User: How can an antibody grip a site that mixes a loop rich in polar groups with a helix bearing both amide and greasy side chains? The target is the Escherichia coli antitoxin HipB.

Target: MMSFQKIYSPTQLANAMKLVRQQNGWTQSELAKKIGIKQATISNFENNPDNTTLTTFFKILQSLELSMTLCDAKNASPESTEQQNLEW

Starting Fv: VH: QVQLQQSGPRLVRPSQTLSLTCAISGDSISSTNAAWSWIRQSPSRGLEWLGRTFYISRFHNDYAVSVKSRITVNPDTSRNQFTLQLNSVTPEDTALYYCAREYSPKPGSFFYYLDYWGQGTLVTVSS VL: QSALTQPASVSGSPGQSITISCTGTSSDKVYFLLLNWYQQHPDKAPKVLLYEVSKRPSGVSSRFSGSKSGNTASLTISGLQAEDQADYHCSSLGFDNTTVFGGGTKLTVL

This is the structural model for those sequences.
């Protein structure tokens, strides 16, 4: 079953991405090197995302091997089983 | 101090809707530091989280996969309470039902743990 | 089956230390860094003992401690006392934004 994290705020977004980094054992410095930005920029995103540009956000997202999908909030986010069923 | 008081019927017949209410005192249902959830407990399945309602710019819901097609959790800001509706119940829905507050350490963040629980309501589904 | 697995029961004698495990499945569908522990006495609602693996809320005895290694979180109770006899539940945030509970562990104090 494939699950998608629902994100309702910049704070939730930053927390979710921080958790992905931490569970993979990646440091902020490693990600910063990978995408050519300062470690402090990643730290600021994780702790105070309201000040982060969309360009920086997408660089960090890609360094975490994540992608972004937009879904209709009024339709319940399909669980993996429902999405598989709907395709048929 | 936060307190959660449950009410609702203890006996529900199969195919009917189970409805429970949780009244909140000492906090607001619109708090951005909290979500408001329902959990049930049975000997065969243990603790089972059912769903939540929470406020970030508007009310949202998350529901467990196992009940998603049958469940609704509704906030009521005027009475500072929230309800559980579980449709089309069967004897497998017999359980001790709790409401609880899920705590969020930062406004608008994820909900980390359940810090206040209601007293529990044993609901039997039987004909 | 739950994404979090606990032993059905554990036992210990007063004064001993015991450990209760909570293990994620190989698919790892929860955030272990957000893992919590609850204590539940008979006929009572659960009460949080630890959150974020090892953080202890105010009013919870320092005899309760938590750790993790890989996909296994552990609750350790040192200086076991009769009132520690209870059910213990782990839980965490699922990747689908749901709350997941382990199956629970009954601790018997001999």
């Amino acid at each position: 079953m494939m699950s998608f994290q629902k994100i309702y705020s910049p704070t939730q977004l930053a927390n979710a991405m921080k958790l992905v980094r931490q569970q993979n054992g990646w440091t902020q410095s490693e990600l910063a090197k990978k995408i050519g930005i300062k470690q402090a920029t990643i730290s600021n995103f994780e702790n105070n995302p309201d000040n982060t540009t969309l360009t920086t956000f997408f660089k960090i997202l890609q360094s975490l091997e994540l992608s972004m999908t937009l879904c209709d909030a009024k339709n319940a986010s399909p669980e993996s089983t429902e999405q598989q069923n709907l395709e048929w | 101090q936060v307190q959660l008081q449950q009410s609702g019927p203890r006996l529900v017949r199969p195919s009917q809707t189970l409805s429970l209410t949780c009244a909140i005192s000492g906090d607001s249902i619109s708090s951005t530091n909290a979500a408001w959830s329902w959990i049930r407990q049975s000997p065969s399945r243990g603790l089972e989280w059912l769903g939540r309602t929470f406020y970030i710019s508007r009310f949202h819901n998350d529901y467990a996969v196992s009940v998603k097609s049958r469940i609704t959790v509704n906030p009521d800001t005027s009475r500072n309470q929230f309800t559980l509706q579980l449709n089309s119940v069967t004897p497998e829905d017999t359980a001790l039902y709790y409401c609880a507050r899920e705590y969020s350490p930062k406004p608008g963040s994820f909900f980390y743990y359940l810090d206040y629980w209601g007293q529990g309501t044993l609901v039997t589904v039987s004909s | 089956q739950s994404a979090l697995t606990q032993p059905a029961s554990v036992s210990g004698s007063p004064g001993q230390s015991i450990t209760i495990s909570c293990t994620g499945t190989s698919s790892d569908k929860v955030y272990f860094l957000l893992l919590n522990w609850y204590q539940q006495h008979p006929d009572k609602a659960p009460k949080v003992l630890l959150y974020e693996v090892s953080k202890r809320p105010s009013g919870v005895s320092s005899r309760f401690s938590g750790s993790k290694s890989g996909n296994t979180a552990s609750l350790t109770i040192s200086g076991l006392q009769a009132e520690d006899q209870a059910d213990y539940h782990c839980s965490s945030l699922g990747f689908d934004n749901t709350t997941v509970f382990g199956g629970g562990t009954k601790l018997t104090v001999l």

Model: Initially, the heavy chain (HC) surrounds target Y8 and lays HC F110 against the helix, while the light chain (LC) covers target L19. Numbering is sequential along each chain. All structures and outcomes here are computed predictions about the interface, not measurements. Each trial is compared with the reference, the best design so far.

User: Could HC S57D, HC F111P and LC F95S give a tighter hold?

Model: No, the predicted hold stays similar. Neither new HC residue makes steady contact, and LC S95, like the phenylalanine, only grazes the target loop. HC D62 loses its salt bridge to target K6.

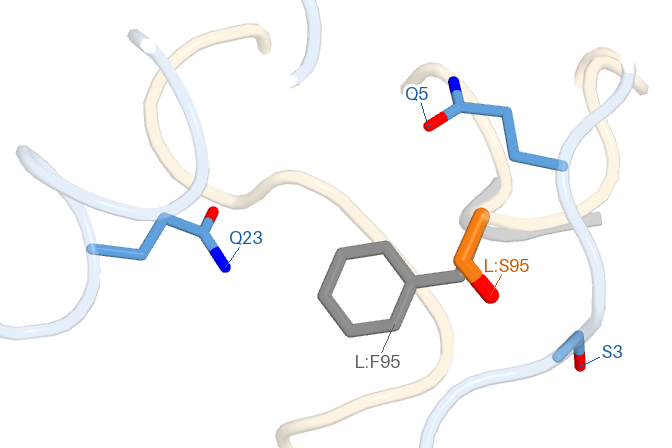
LC F95S near target S3, Q5 and Q23, with the old side chain gray, the new orange and the target blue. Each close-up shows one of several predicted models, with close polar atoms joined by dashes; some don't hold up in repeat predictions, and the text doesn't count them.

User: Do HC P107G and F111P reduce binding?

Model: Yes, predicted binding falls sharply. The original residues only brush target T11 and Q12, yet the variant cannot be placed reliably. Moving a proline may reshape HC CDR3.

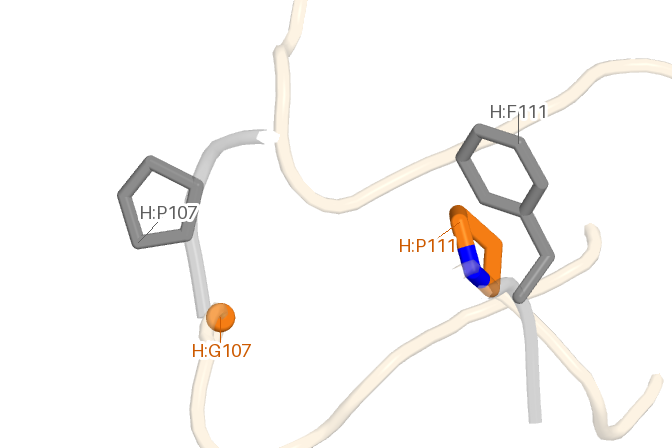
HC P107G and F111P, with the old binder overlaid on the new pose and no target residue close enough to draw.

User: Do HC F54W, HC I56M and LC F32H make a better or worse binder?

Model: A far worse one, as modelled. HC F54 and I56 originally rest against target Y8, and the LC F32 backbone hydrogen-bonds to target Q23. No convincing arrangement replaces this; the larger ring and longer chain may fit poorly around the tyrosine.

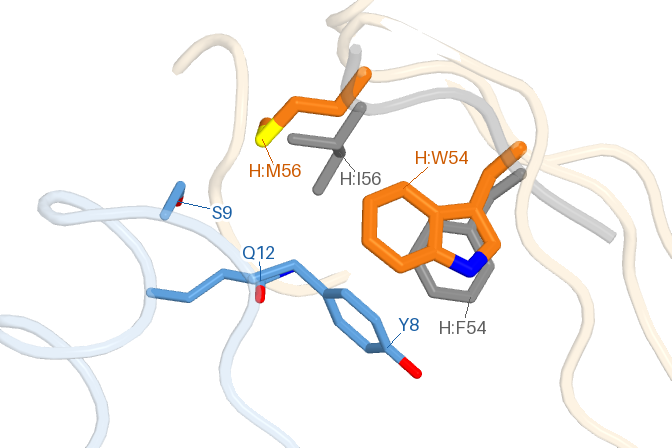
HC I56M and F54W near target Y8, S9 and Q12.

User: How do HC F110H and LC F32Q alter the interaction?

Model: The predicted interaction is diminished, and its geometry is uncertain. HC F110 lies against target Q5, Q12, N15 and A16. A smaller, more polar histidine may cover that patch less well, though the LC edit could also matter.

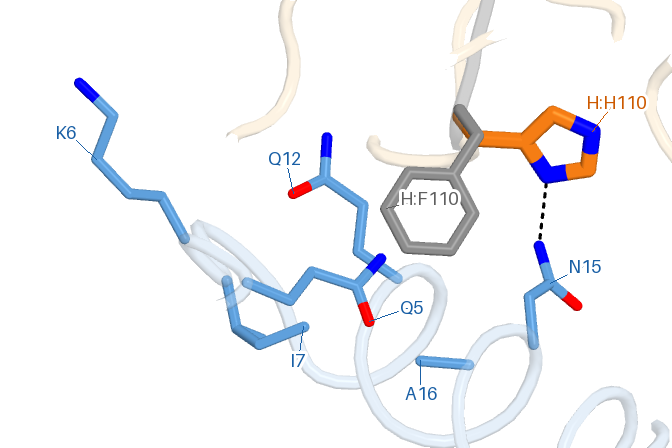
HC F110H near target Q5, K6, I7, Q12, N15 and A16.

User: Is LC F95S with D96G a downgrade from the reference?

Model: No, a predicted upgrade, and both edits carry forward. Glancing contacts give way to hydrogen bonds from LC S95 and the LC G96 backbone to the target F4 backbone, although bonds to target Q5 and N15 disappear. Smaller residues probably let the main chains approach. Serine makes no such bond in the first trial, where LC D96 remains.

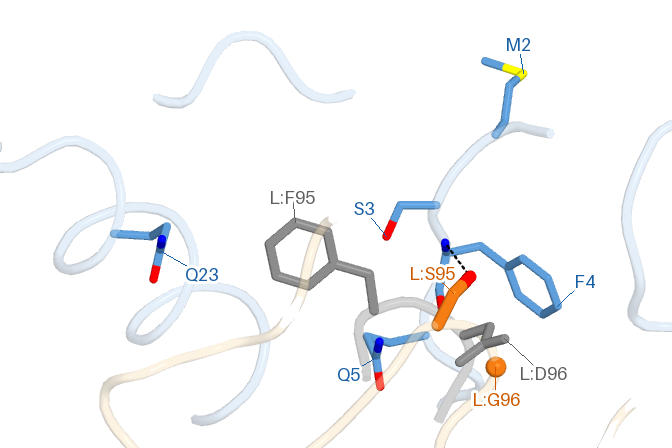
LC F95S and D96G near target M2, S3, F4, Q5 and Q23.

User: With LC K29D, Y31E and G96W, is binding tightened or loosened?

Model: Seemingly neither, by prediction, so the reference stays. LC W96 keeps the backbone bond and adds packing against target F4, K6 and A76 to P78. LC E31 trades packing on target Q5 for a hydrogen bond to S3, and LC S95 loses its bond. Gains and losses may cancel.

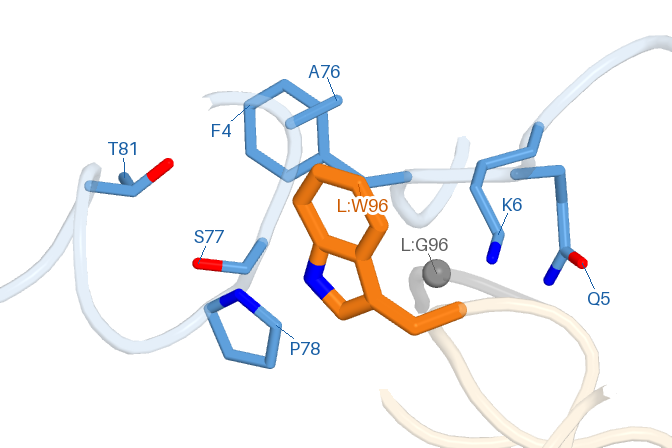
LC G96W near target F4, K6, A76, S77 and P78.

User: Could HC P107Q with LC L33W and L34M tighten the hold?

Model: No, the computed hold is slightly looser. HC Q107 still only skims target T11, and LC M34 keeps contact with target L19. LC W33 retains target Q22 but loses L19, suggesting that leucine fits this greasy spot better.

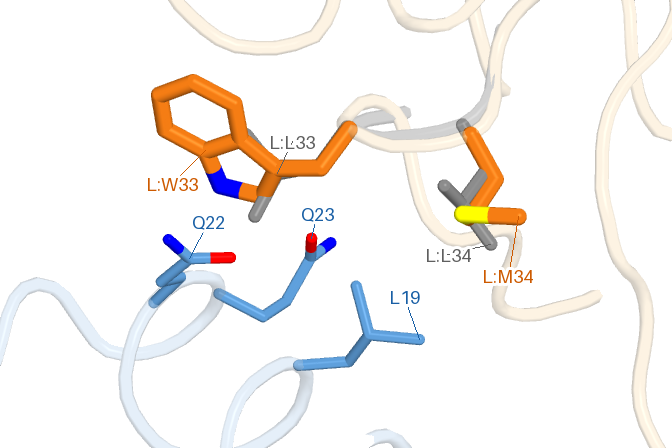
LC L33W and L34M near target L19, Q22 and Q23.

User: Do HC H60N, K106N and G108F reduce binding?

Model: No, predicted binding holds, and the reference is unchanged. HC N60 still meets target Y8, while HC N106 lets go of target T11. HC position 108 bonds to target S9 through its backbone, which may explain why a ring is tolerated.

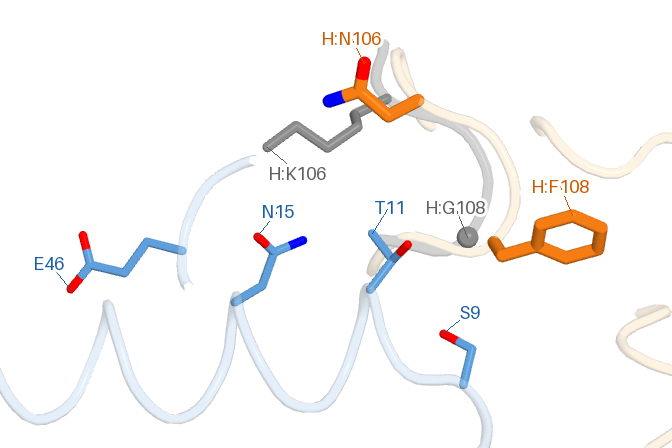
HC G108F and K106N near target S9, T11, N15 and E46.

User: Do HC P107G and LC V30I make a better or worse binder?

Model: A worse one, by prediction. Both positions gain contact: the HC G107 backbone bonds to target T11, and LC I30 reaches target L19 and V20. However, HC K106, HC F110 and LC L33 lose packing against target T11, N15 and Q22 respectively, which may cost more.

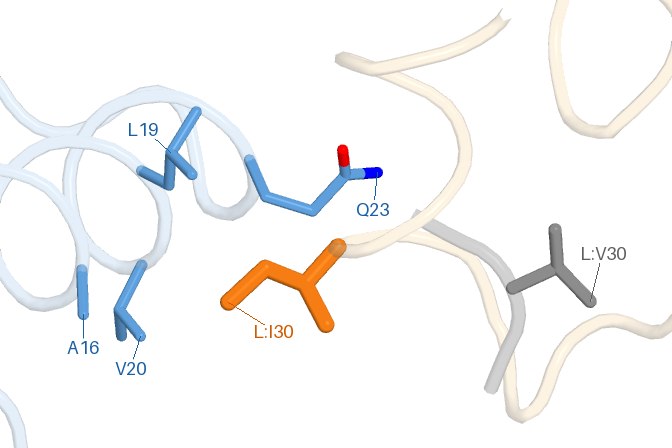
LC V30I near target A16, L19, V20 and Q23, with the old binder overlaid on the new pose.

User: How do LC L33P, S95E and G96D alter the interaction?

Model: It is greatly diminished in the model. LC D96 keeps the backbone bond to target F4, but LC E95 loses the serine's bond. LC P33 drops target Q22, and LC L34 leaves target L19. Proline may distort its loop, and adjacent carboxylates may be costly to bury.

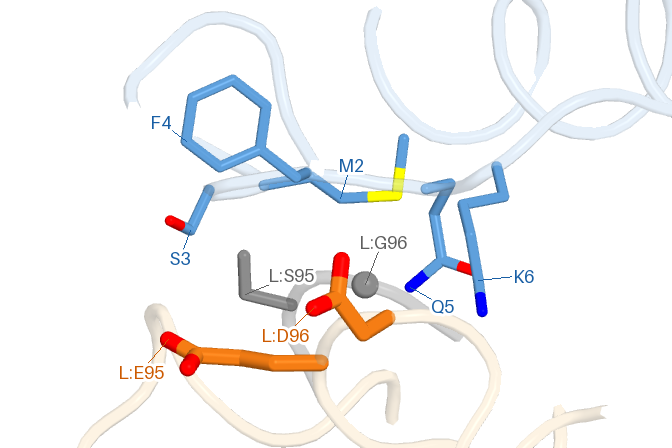
LC S95E and G96D near target M2 through K6.

User: Is HC F54K and I56T with LC L34F a downgrade?

Model: Yes, a large predicted downgrade, with no dependable placement. The edits replace hydrophobic neighbors of target Y8 with charged or polar ones and enlarge a residue touching target L19. Either change could be responsible.

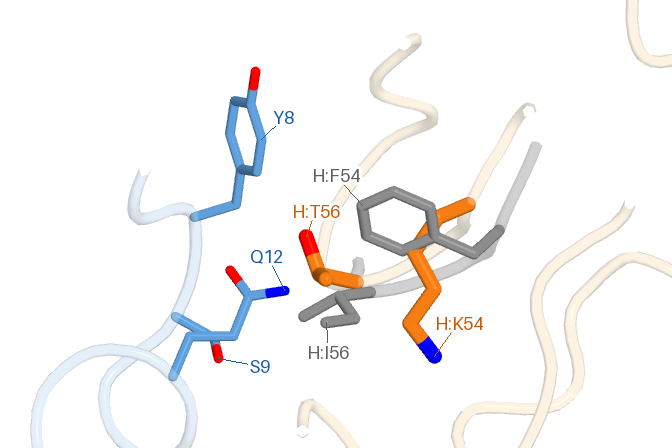
HC I56T and F54K near target Y8, S9 and Q12.

User: With HC F111P, LC K29V and LC V30I, is binding tightened or loosened?

Model: Tightened, the prediction suggests, making this the reference. Where valine only grazes target Q23, LC I30 bonds to it through the backbone and lays its longer side chain against target Q5. Nearby, LC Y31 and F32 gain hydrogen bonds to target Q5 and Q23. HC P111 makes no steady contact and LC V29 hardly any, though either could act indirectly.

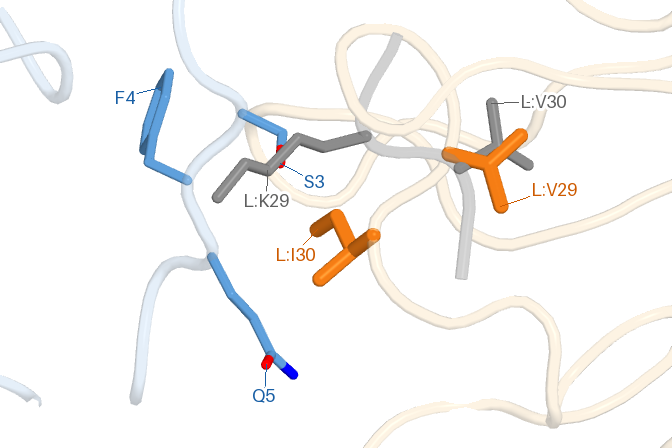
LC V30I and K29V near target S3, F4 and Q5, with the old binder overlaid on the new pose.

User: Could HC S57D, P107G and S109G give a tighter hold?

Model: Yes, a tighter predicted hold, and all three carry forward. HC G107 replaces proline's faint touch on target T11 with a backbone bond to target Q12. HC G109 remains marginal, HC D57 has no steady partner, and LC I30 loses its bond to target Q23. Added flexibility may help the loop settle, but P107G also appears in two losing trials, so context seems to matter.

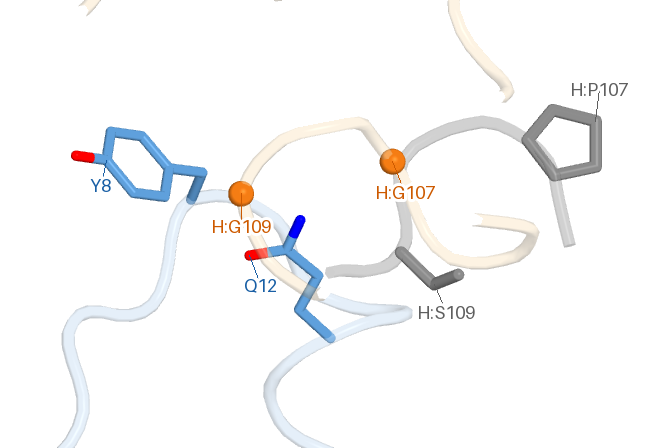
HC S109G and P107G near target Y8 and Q12, with the old binder overlaid on the new pose.

User: Do HC G107T and LC N97Q reduce binding?

Model: Yes, they reduce predicted binding. The backbone bond at HC position 107 moves from target Q12 to T11. The longer LC Q97 keeps a bond to target K6 and reaches Y8 and Q12, but HC I56 leaves target Y8 and HC F110 leaves target L19. The new polar contacts may not repay that lost packing.

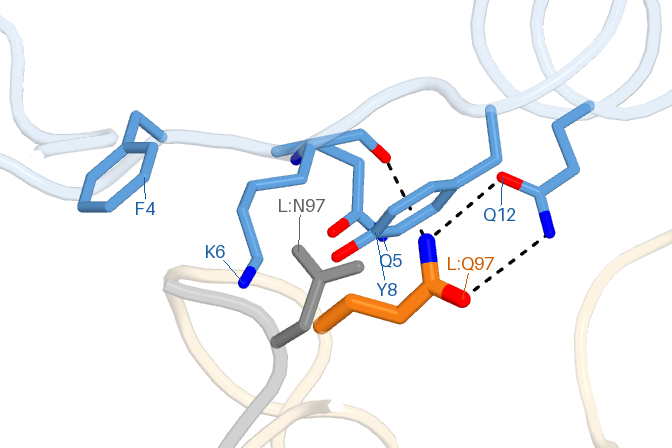
LC N97Q near target F4, Q5, K6, Y8 and Q12.

User: Which design is best overall?

Model: The one carrying HC S57D, P107G, S109G and F111P with LC K29V, V30I, F95S and D96G. It is predicted to bind far better than the start, with moderate confidence in its interface.

Final design: VH: QVQLQQSGPRLVRPSQTLSLTCAISGDSISSTNAAWSWIRQSPSRGLEWLGRTFYIDRFHNDYAVSVKSRITVNPDTSRNQFTLQLNSVTPEDTALYYCAREYSPKGGGFPYYLDYWGQGTLVTVSS VL: QSALTQPASVSGSPGQSITISCTGTSSDVIYFLLLNWYQQHPDKAPKVLLYEVSKRPSGVSSRFSGSKSGNTASLTISGLQAEDQADYHCSSLGSGNTTVFGGGTKLTVL

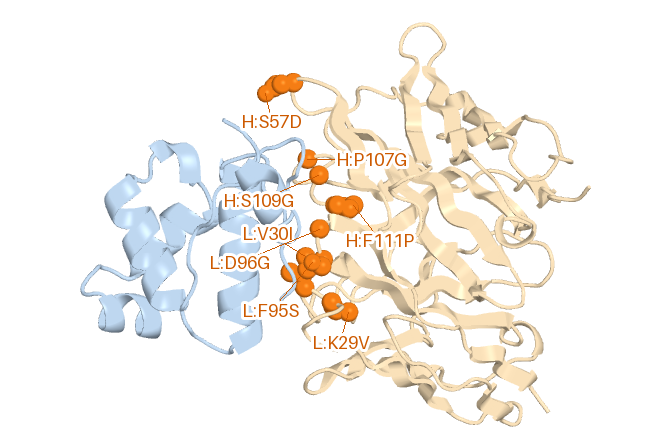
The final complex, with the target pale blue, the binder pale orange and changed side chains as orange spheres.

User: What does this target want from a binder?

Model: The predictions favor hydrophobic and aromatic cover: HC F54 and I56 around target Y8, HC F110 against the helix, and LC Y31, L33 and L34 over target L19. They also favor small residues where backbones form hydrogen bonds, with LC S95 and G96 beside target F4 and, in a glycine-rich loop, HC G107 beside target Q12. LC I30 and N97 add packing against target Q5.

Bulk appears tolerated at LC 96 and HC 108. The predictions discourage polar replacements for the hydrophobic anchors, enlarging HC F54, paired acids at LC 95 and 96, and proline at LC 33. Because edits come in groups, each preference remains an inference.